A leucine near the start of the target's first helix sits among the binder's hydrophobic side chains, with a positively charged lysine right next door. The target is a DUF3253 domain-containing protein from Vineibacter terrae, and the binder is a helical miniprotein of 92 residues. All structures and binding effects here are computed rather than measured.

Target sequence: MDLLKAAATILAEVYRLARGSTKRTIGVQSVLDATGIDAVAAEAAIDLLVRQNLVIATNTPAHSVRLTAEGWKVANSRPTEESPKRRIRR

Starting binder: SEEEEEEAEAEVAALYRAFVKYLDRERARLEKKDPEFAAFLTRMLRIVKRLAAAGHWEPLRRAMLKVAFEIVAYEREEEEEEEEEERRRRRQ

Folding the sequences together gives this model.
Amino acid sequence: MDLLKAAATILAEVYRLARGSTKRTIGVQSVLDATGIDAVAAEAAIDLLVRQNLVIATNTPAHSVRLTAEGWKVANSRPTEESPKRRIRR
Amino acid sequence: SEEEEEEAEAEVAALYRAFVKYLDRERARLEKKDPEFAAFLTRMLRIVKRLAAAGHWEPLRRAMLKVAFEIVAYEREEEEEEEEEERRRRRQ
Repeated sequence: MDLLKAAATILAEVYRLARGSTKRTIGVQSVLDATGIDAVAAEAAIDLLVRQNLVIATNTPAHSVRLTAEGWKVANSRPTEESPKRRIRR
Repeated sequence: SEEEEEEAEAEVAALYRAFVKYLDRERARLEKKDPEFAAFLTRMLRIVKRLAAAGHWEPLRRAMLKVAFEIVAYEREEEEEEEEEERRRRRQ
């Protein structure tokens, strides 16, 4: 689970820093600084995101990343019936 | 290659076992605090268990990552609400 949460955290942070753009390149160090994720753990998590076609990385190990269209879709998903966001604020 | 495919399947299976253990703990922890989100995690557990039983490794990997994203989003919303509450108190 640590790998999956790290990947999800990185994807969320890339989405936030890119302001939803698939054309904005985000430095990996900025993501590490914002998330506090260890560099080794981040390398594995980014590799997972690249293999899932959710981000594109520039090097091995990655120096910068940007969202793919698929990464954008995952990060920008509307809450579904299966994802009960904002219902608790009654 | 066949060896690479088997290694990838073993990797997803290991992620799956850790994922199920984590969600089961979180669902139980949240049962009283946020029963609606706990119910969401329960439904996601059923879906991923079906995918694993059917051997649908790539859909399984994607589903687990999507659920992890929803968990992270949930946690960040709670953190933002706590930070806003703290800022309001400090402005008074």

The binder's third helix makes most of the initial contacts, meeting the target's L4 and K5 and reaching from Q52 to E13. Each mutant is built on the best design so far and compared with it.

## Mutant 1: F19N, R76E

With F19N and R76E, the design is predicted to bind worse. In helix 1, asparagine still touches target L4 but loses the phenylalanine's contact with M1. In helix 3, reversing the charge at 76 removes a salt bridge to target E13. Either loss could matter.

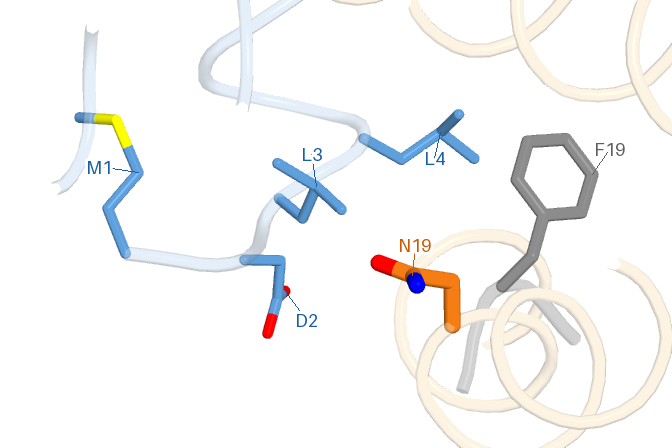
F19N beside target M1, D2, L3 and L4, with the old side chain in gray, the new one in orange and target residues in blue. Throughout, dashed lines are the polar contacts of just the one model drawn; the discussion ignores those that don't recur across predictions.

## Mutant 2: A8E, F69Y

A8E and F69Y improve predicted binding, and both are kept. The tyrosine preserves the ring's packing against target L11, A12 and A75, adds target A8, and hydrogen bonds to the backbone of A75. The new glutamate only grazes target R51, so the tyrosine's contacts offer the readier explanation, though neither substitution is tested alone.

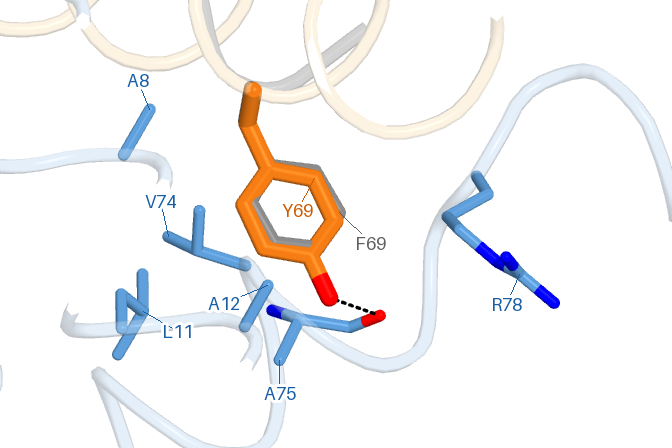
F69Y among target A8, L11, A12 and A75.

## Mutant 3: E36V, E70N

Predicted binding is about the same after E36V and E70N, so neither is adopted. Valine gives position 36 a contact with target E82, while asparagine at 70 only brushes the target's P79, where glutamate had packed. The gains and losses may cancel.

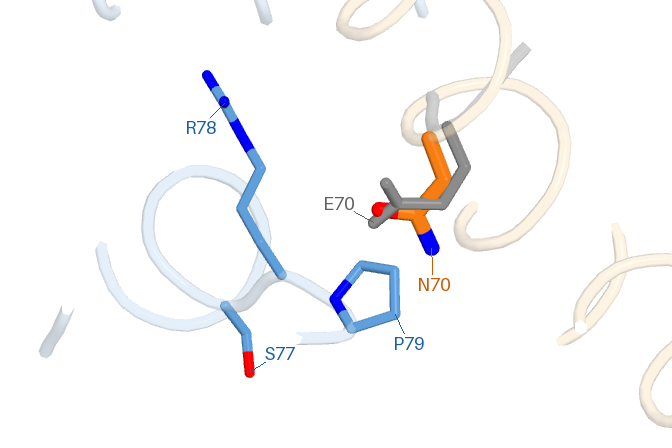
E70N next to target S77, R78 and P79.

## Mutant 4: L65F, E75Y

The L65F and E75Y mutant is predicted to bind worse. Phenylalanine trades the leucine's contacts with target A7 and A8 for L49, Q52 and L54. Tyrosine at 75 gives up the salt bridge to target K5 and finds no steady partner, a loss that may outweigh any added packing.

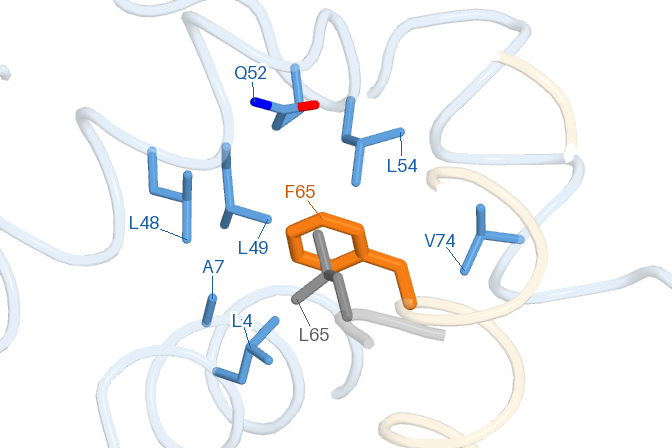
L65F surrounded by target L4, L48, L49, Q52 and L54.

## Mutant 5: L15I, F19M, R61Y

Combining L15I, F19M and R61Y weakens predicted binding. The helix 1 side chains remain hydrophobic but cover less: position 15 loses target L3, and 19 loses target L4. Tyrosine at 61 removes a positive charge near target R51 and packs against L48 instead of Q52, without rescuing the combination.

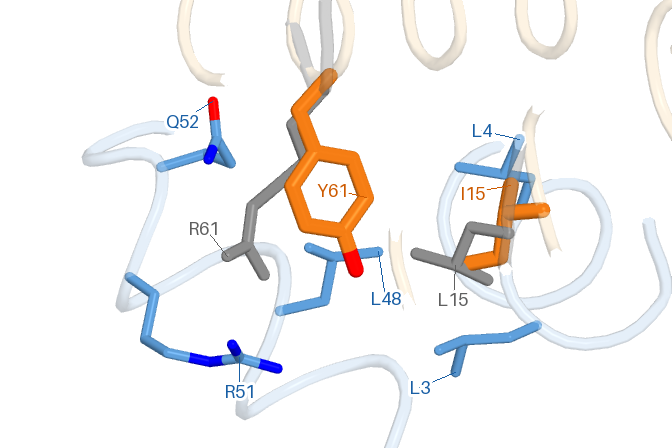
R61Y and L15I with target L3, L4, L48, R51 and Q52.

## Mutant 6: E11Q, R61Q, R62N, K66S

E11Q, R61Q, R62N and K66S give a design predicted to bind far worse. Binder R62 had hydrogen bonded to target Q52, including its backbone, and paired with target E70; the shorter asparagine hardly reaches Q52. Position 11 also loses its salt bridge to target R51. A new hydrogen bond from binder Q61 to target Q52 apparently cannot compensate.

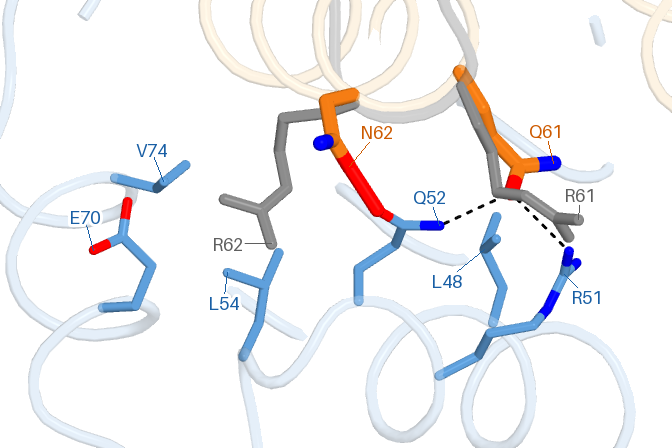
R61Q and R62N near target L48, R51, Q52 and E70.

## Mutant 7: E11M, E70K, E75R, R76N

Predicted binding falls sharply with E11M, E70K, E75R and R76N. Binder positions 11, 75 and 76 lose their salt bridges to target R51, K5 and E13, respectively. Lysine at 70 gains a hydrogen bond to target S77, probably a poor trade for that much charge pairing.

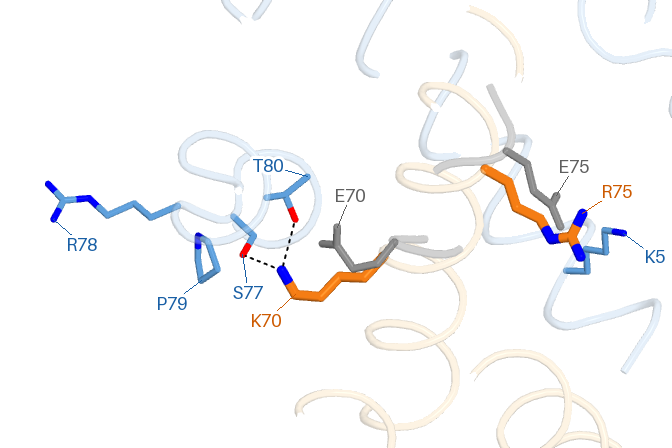
E70K and E75R with target K5 and the loop from S77 to T80.

## Mutant 8: E58D, A68K, E70H, E75A

The mutant carrying E58D, A68K, E70H and E75A is predicted to bind far worse. It cannot be placed reliably on the target, so its contacts are unknown. Plausibly, a long, charged lysine fits badly where alanine rested against target L4, and alanine at 75 cannot form a salt bridge with target K5.

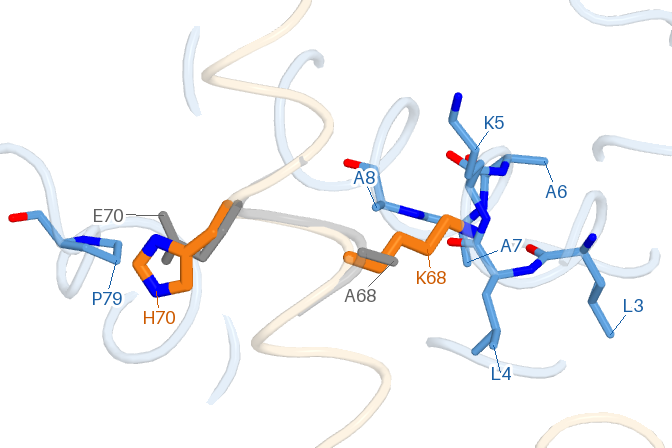
E70H and A68K laid onto the earlier design's pose, near target L4, K5 and P79.

## Mutant 9: E36F, F40Y, E70N

With E36F, F40Y and E70N, the design is predicted to bind better, and all three carry forward. Phenylalanine at 36 lies against target T80 and E81, where glutamate had no steady contact. Positions 40 and 70 stay against target P79, now joined by binder F37. Aromatic rings often pack well on proline and its neighbors, which may be why this loop suits the new helix 2.

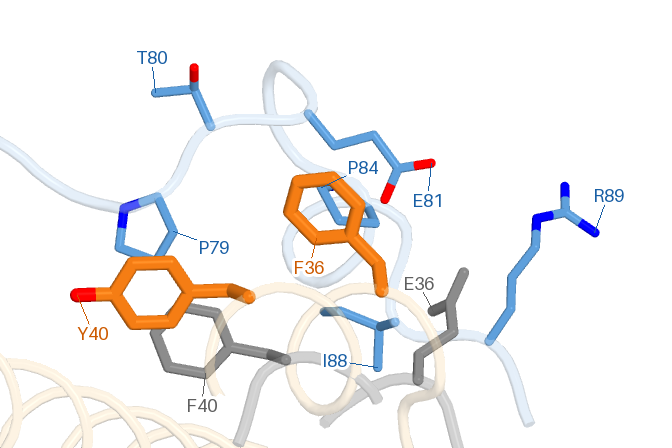
E36F and F40Y beside target P79, T80 and E81.

## Mutant 10: F19L, R61L, K66T, R87P

F19L, R61L, K66T and R87P strengthen predicted binding, making this the best design so far. Leucine at 61 packs against target L48, R51 and Q52, and likely relieves repulsion between the old arginine and R51. Leucine at 19 reaches target L4 as well as M1. Threonine at 66 gives up hydrogen bonds to target V74 and S77, and position 87 has no steady contact before or after. The gain belongs to the set as a whole.

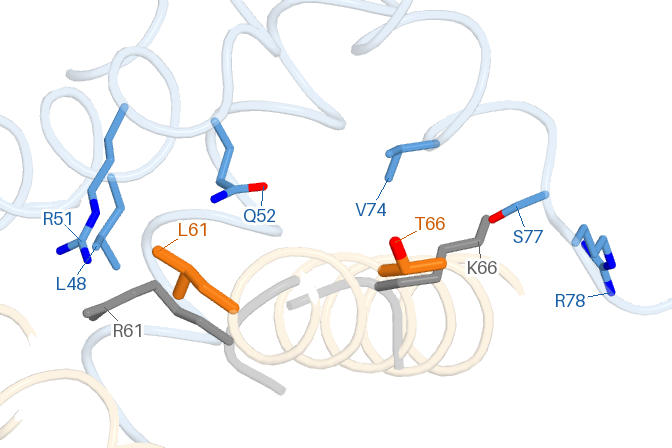
R61L and K66T with target L48, R51, Q52, V74 and S77.

## Mutant 11: E58Q, A73V, R89P

E58Q, A73V and R89P leave predicted binding essentially unchanged and are not kept. Glutamine at 58 loses the salt bridge to target R51 but still hydrogen bonds to Q52, suggesting that this bridge is dispensable here. Valine at 73 just skims target R78, and proline at 89 makes no lasting contact.

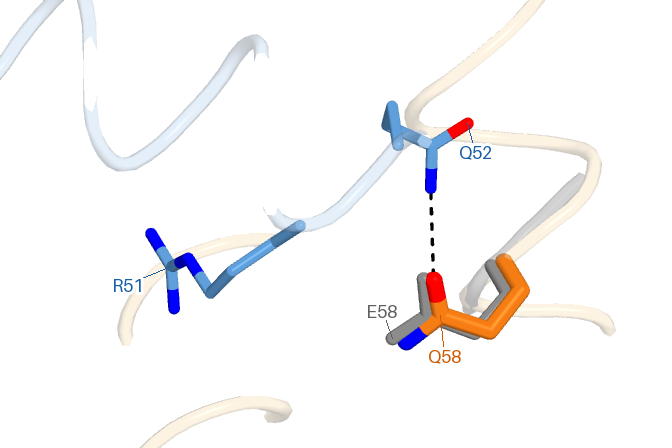
E58Q beside target R51 and Q52.

## Mutant 12: F37N, E75D

After F37N and E75D, the design is predicted to bind far worse. Position 37 leaves target P79 and touches P84 instead. Aspartate at 75 keeps the negative charge yet loses the salt bridge to target K5, probably because it is one carbon shorter. A matching charge still has to reach its partner.

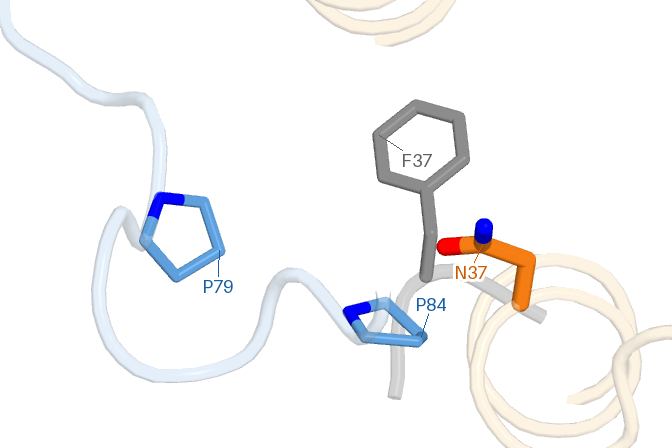
F37N with target P79 and P84.

## Mutant 13: A63L, T66R, R88G

Predicted binding declines with A63L, T66R and R88G. Arginine at 66 gains a hydrogen bond to target S77, and positions 63 and 88 remain without steady contacts, so the substituted residues' own contacts do not explain the result. The cost may be indirect, since binder F36 loses its hold on target P79, T80 and E81.

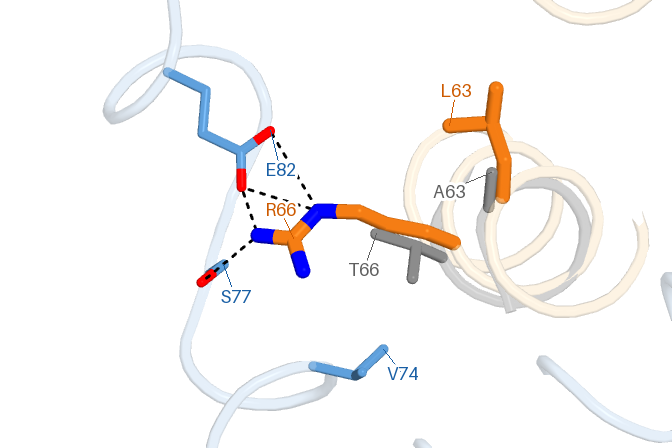
T66R and A63L with target V74, S77 and E82.

## Mutant 14: L61M, R62F, A68K, E75S

L61M, R62F, A68K and E75S produce a mutant predicted to bind far worse. No trustworthy arrangement of the complex emerges, so any explanation is tentative. Phenylalanine cannot reproduce the arginine's polar bonds to target Q52 and E70, serine has no charge to offer target K5, and lysine again replaces the small alanine beside target L4.

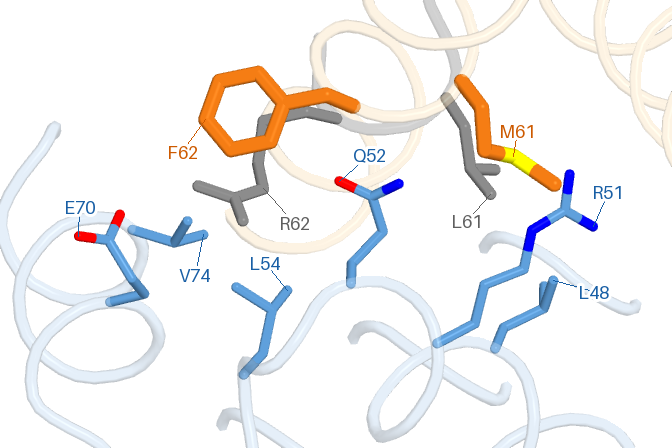
R62F and L61M laid onto the earlier design's pose, near target L48, Q52, L54 and E70.

## Mutant 15: Y40F, L65A, A68V, E77D

A large drop in predicted binding follows Y40F, L65A, A68V and E77D. Positions 40 and 77 keep their contacts with target P79 and R78. Alanine at 65, however, loses the leucine's packing against target L4, Q52 and L54, possibly leaving a cavity. Valine at 68 touches target K5 as well as L4 and may crowd that helix.

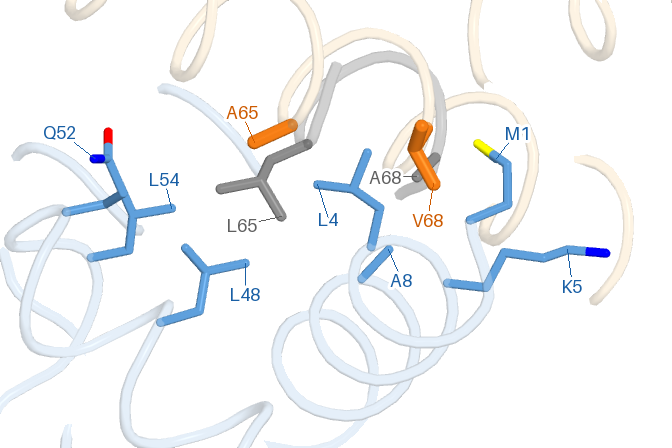
L65A and A68V among target L4, K5, Q52 and L54.

## Mutant 16: V12W, Y22K, F36M, E58N

The V12W, Y22K, F36M and E58N mutant is predicted to bind far worse. Lysine at 22 loses the tyrosine's packing and hydrogen bond with target K5 and may repel it; binder E75 also loses its bridge to K5. Methionine at 36 lets go of the target's P79 loop, asparagine at 58 retains only a hydrogen bond to target Q52, and the tryptophan finds no steady partner.

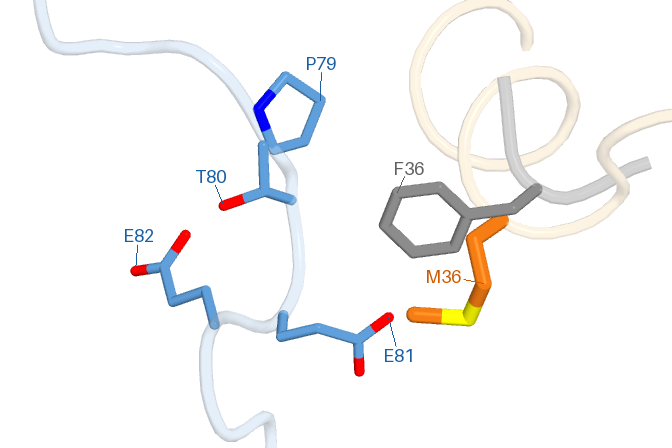
F36M beside target P79, T80, E81 and E82.

## What this target wants

The best design overall is mutant 10, predicted to bind far better than the start, with a confidently modelled interface. It carries A8E, F19L, E36F, F40Y, R61L, K66T, F69Y, E70N and R87P.

Final binder: SEEEEEEEEAEVAALYRALVKYLDRERARLEKKDPFFAAYLTRMLRIVKRLAAAGHWEPLLRAMLTVAYNIVAYEREEEEEEEEEEPRRRRQ

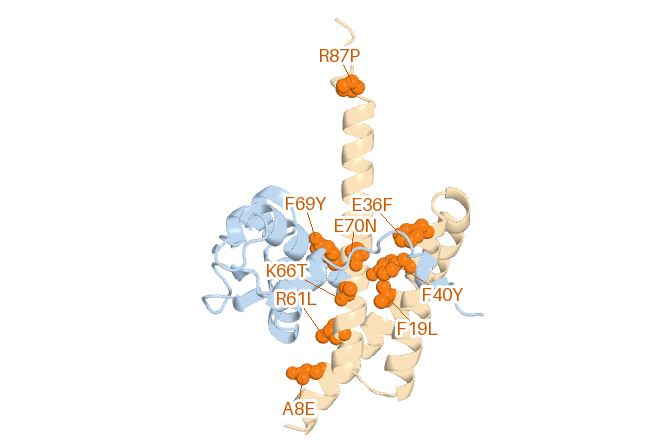
The final complex, with the target in pale blue, the binder in pale orange and side chains that differ from the start as orange spheres.

Every mutant combines substitutions, so preferences at single positions are inferences. The predictions favor a hydrophobic center around target L4, built from binder leucines at 15, 19 and 65 and a small alanine at 68. They also favor leucine at 61 beside target L48 and R51, tyrosine at 69 to pack and reach the backbone of target A75, and aromatic rings at 36, 37 and 40 along the target's P79 loop.

Around that center, they favor polar side chains with the right charge and reach: binder Y22 and E75 for target K5, binder R62 for target Q52 and E70, and binder R76 for target E13. They disfavor combinations that shorten or neutralize E75, strip away those arginines, enlarge A68, shrink L65 or pull the aromatic rings off the target's loop.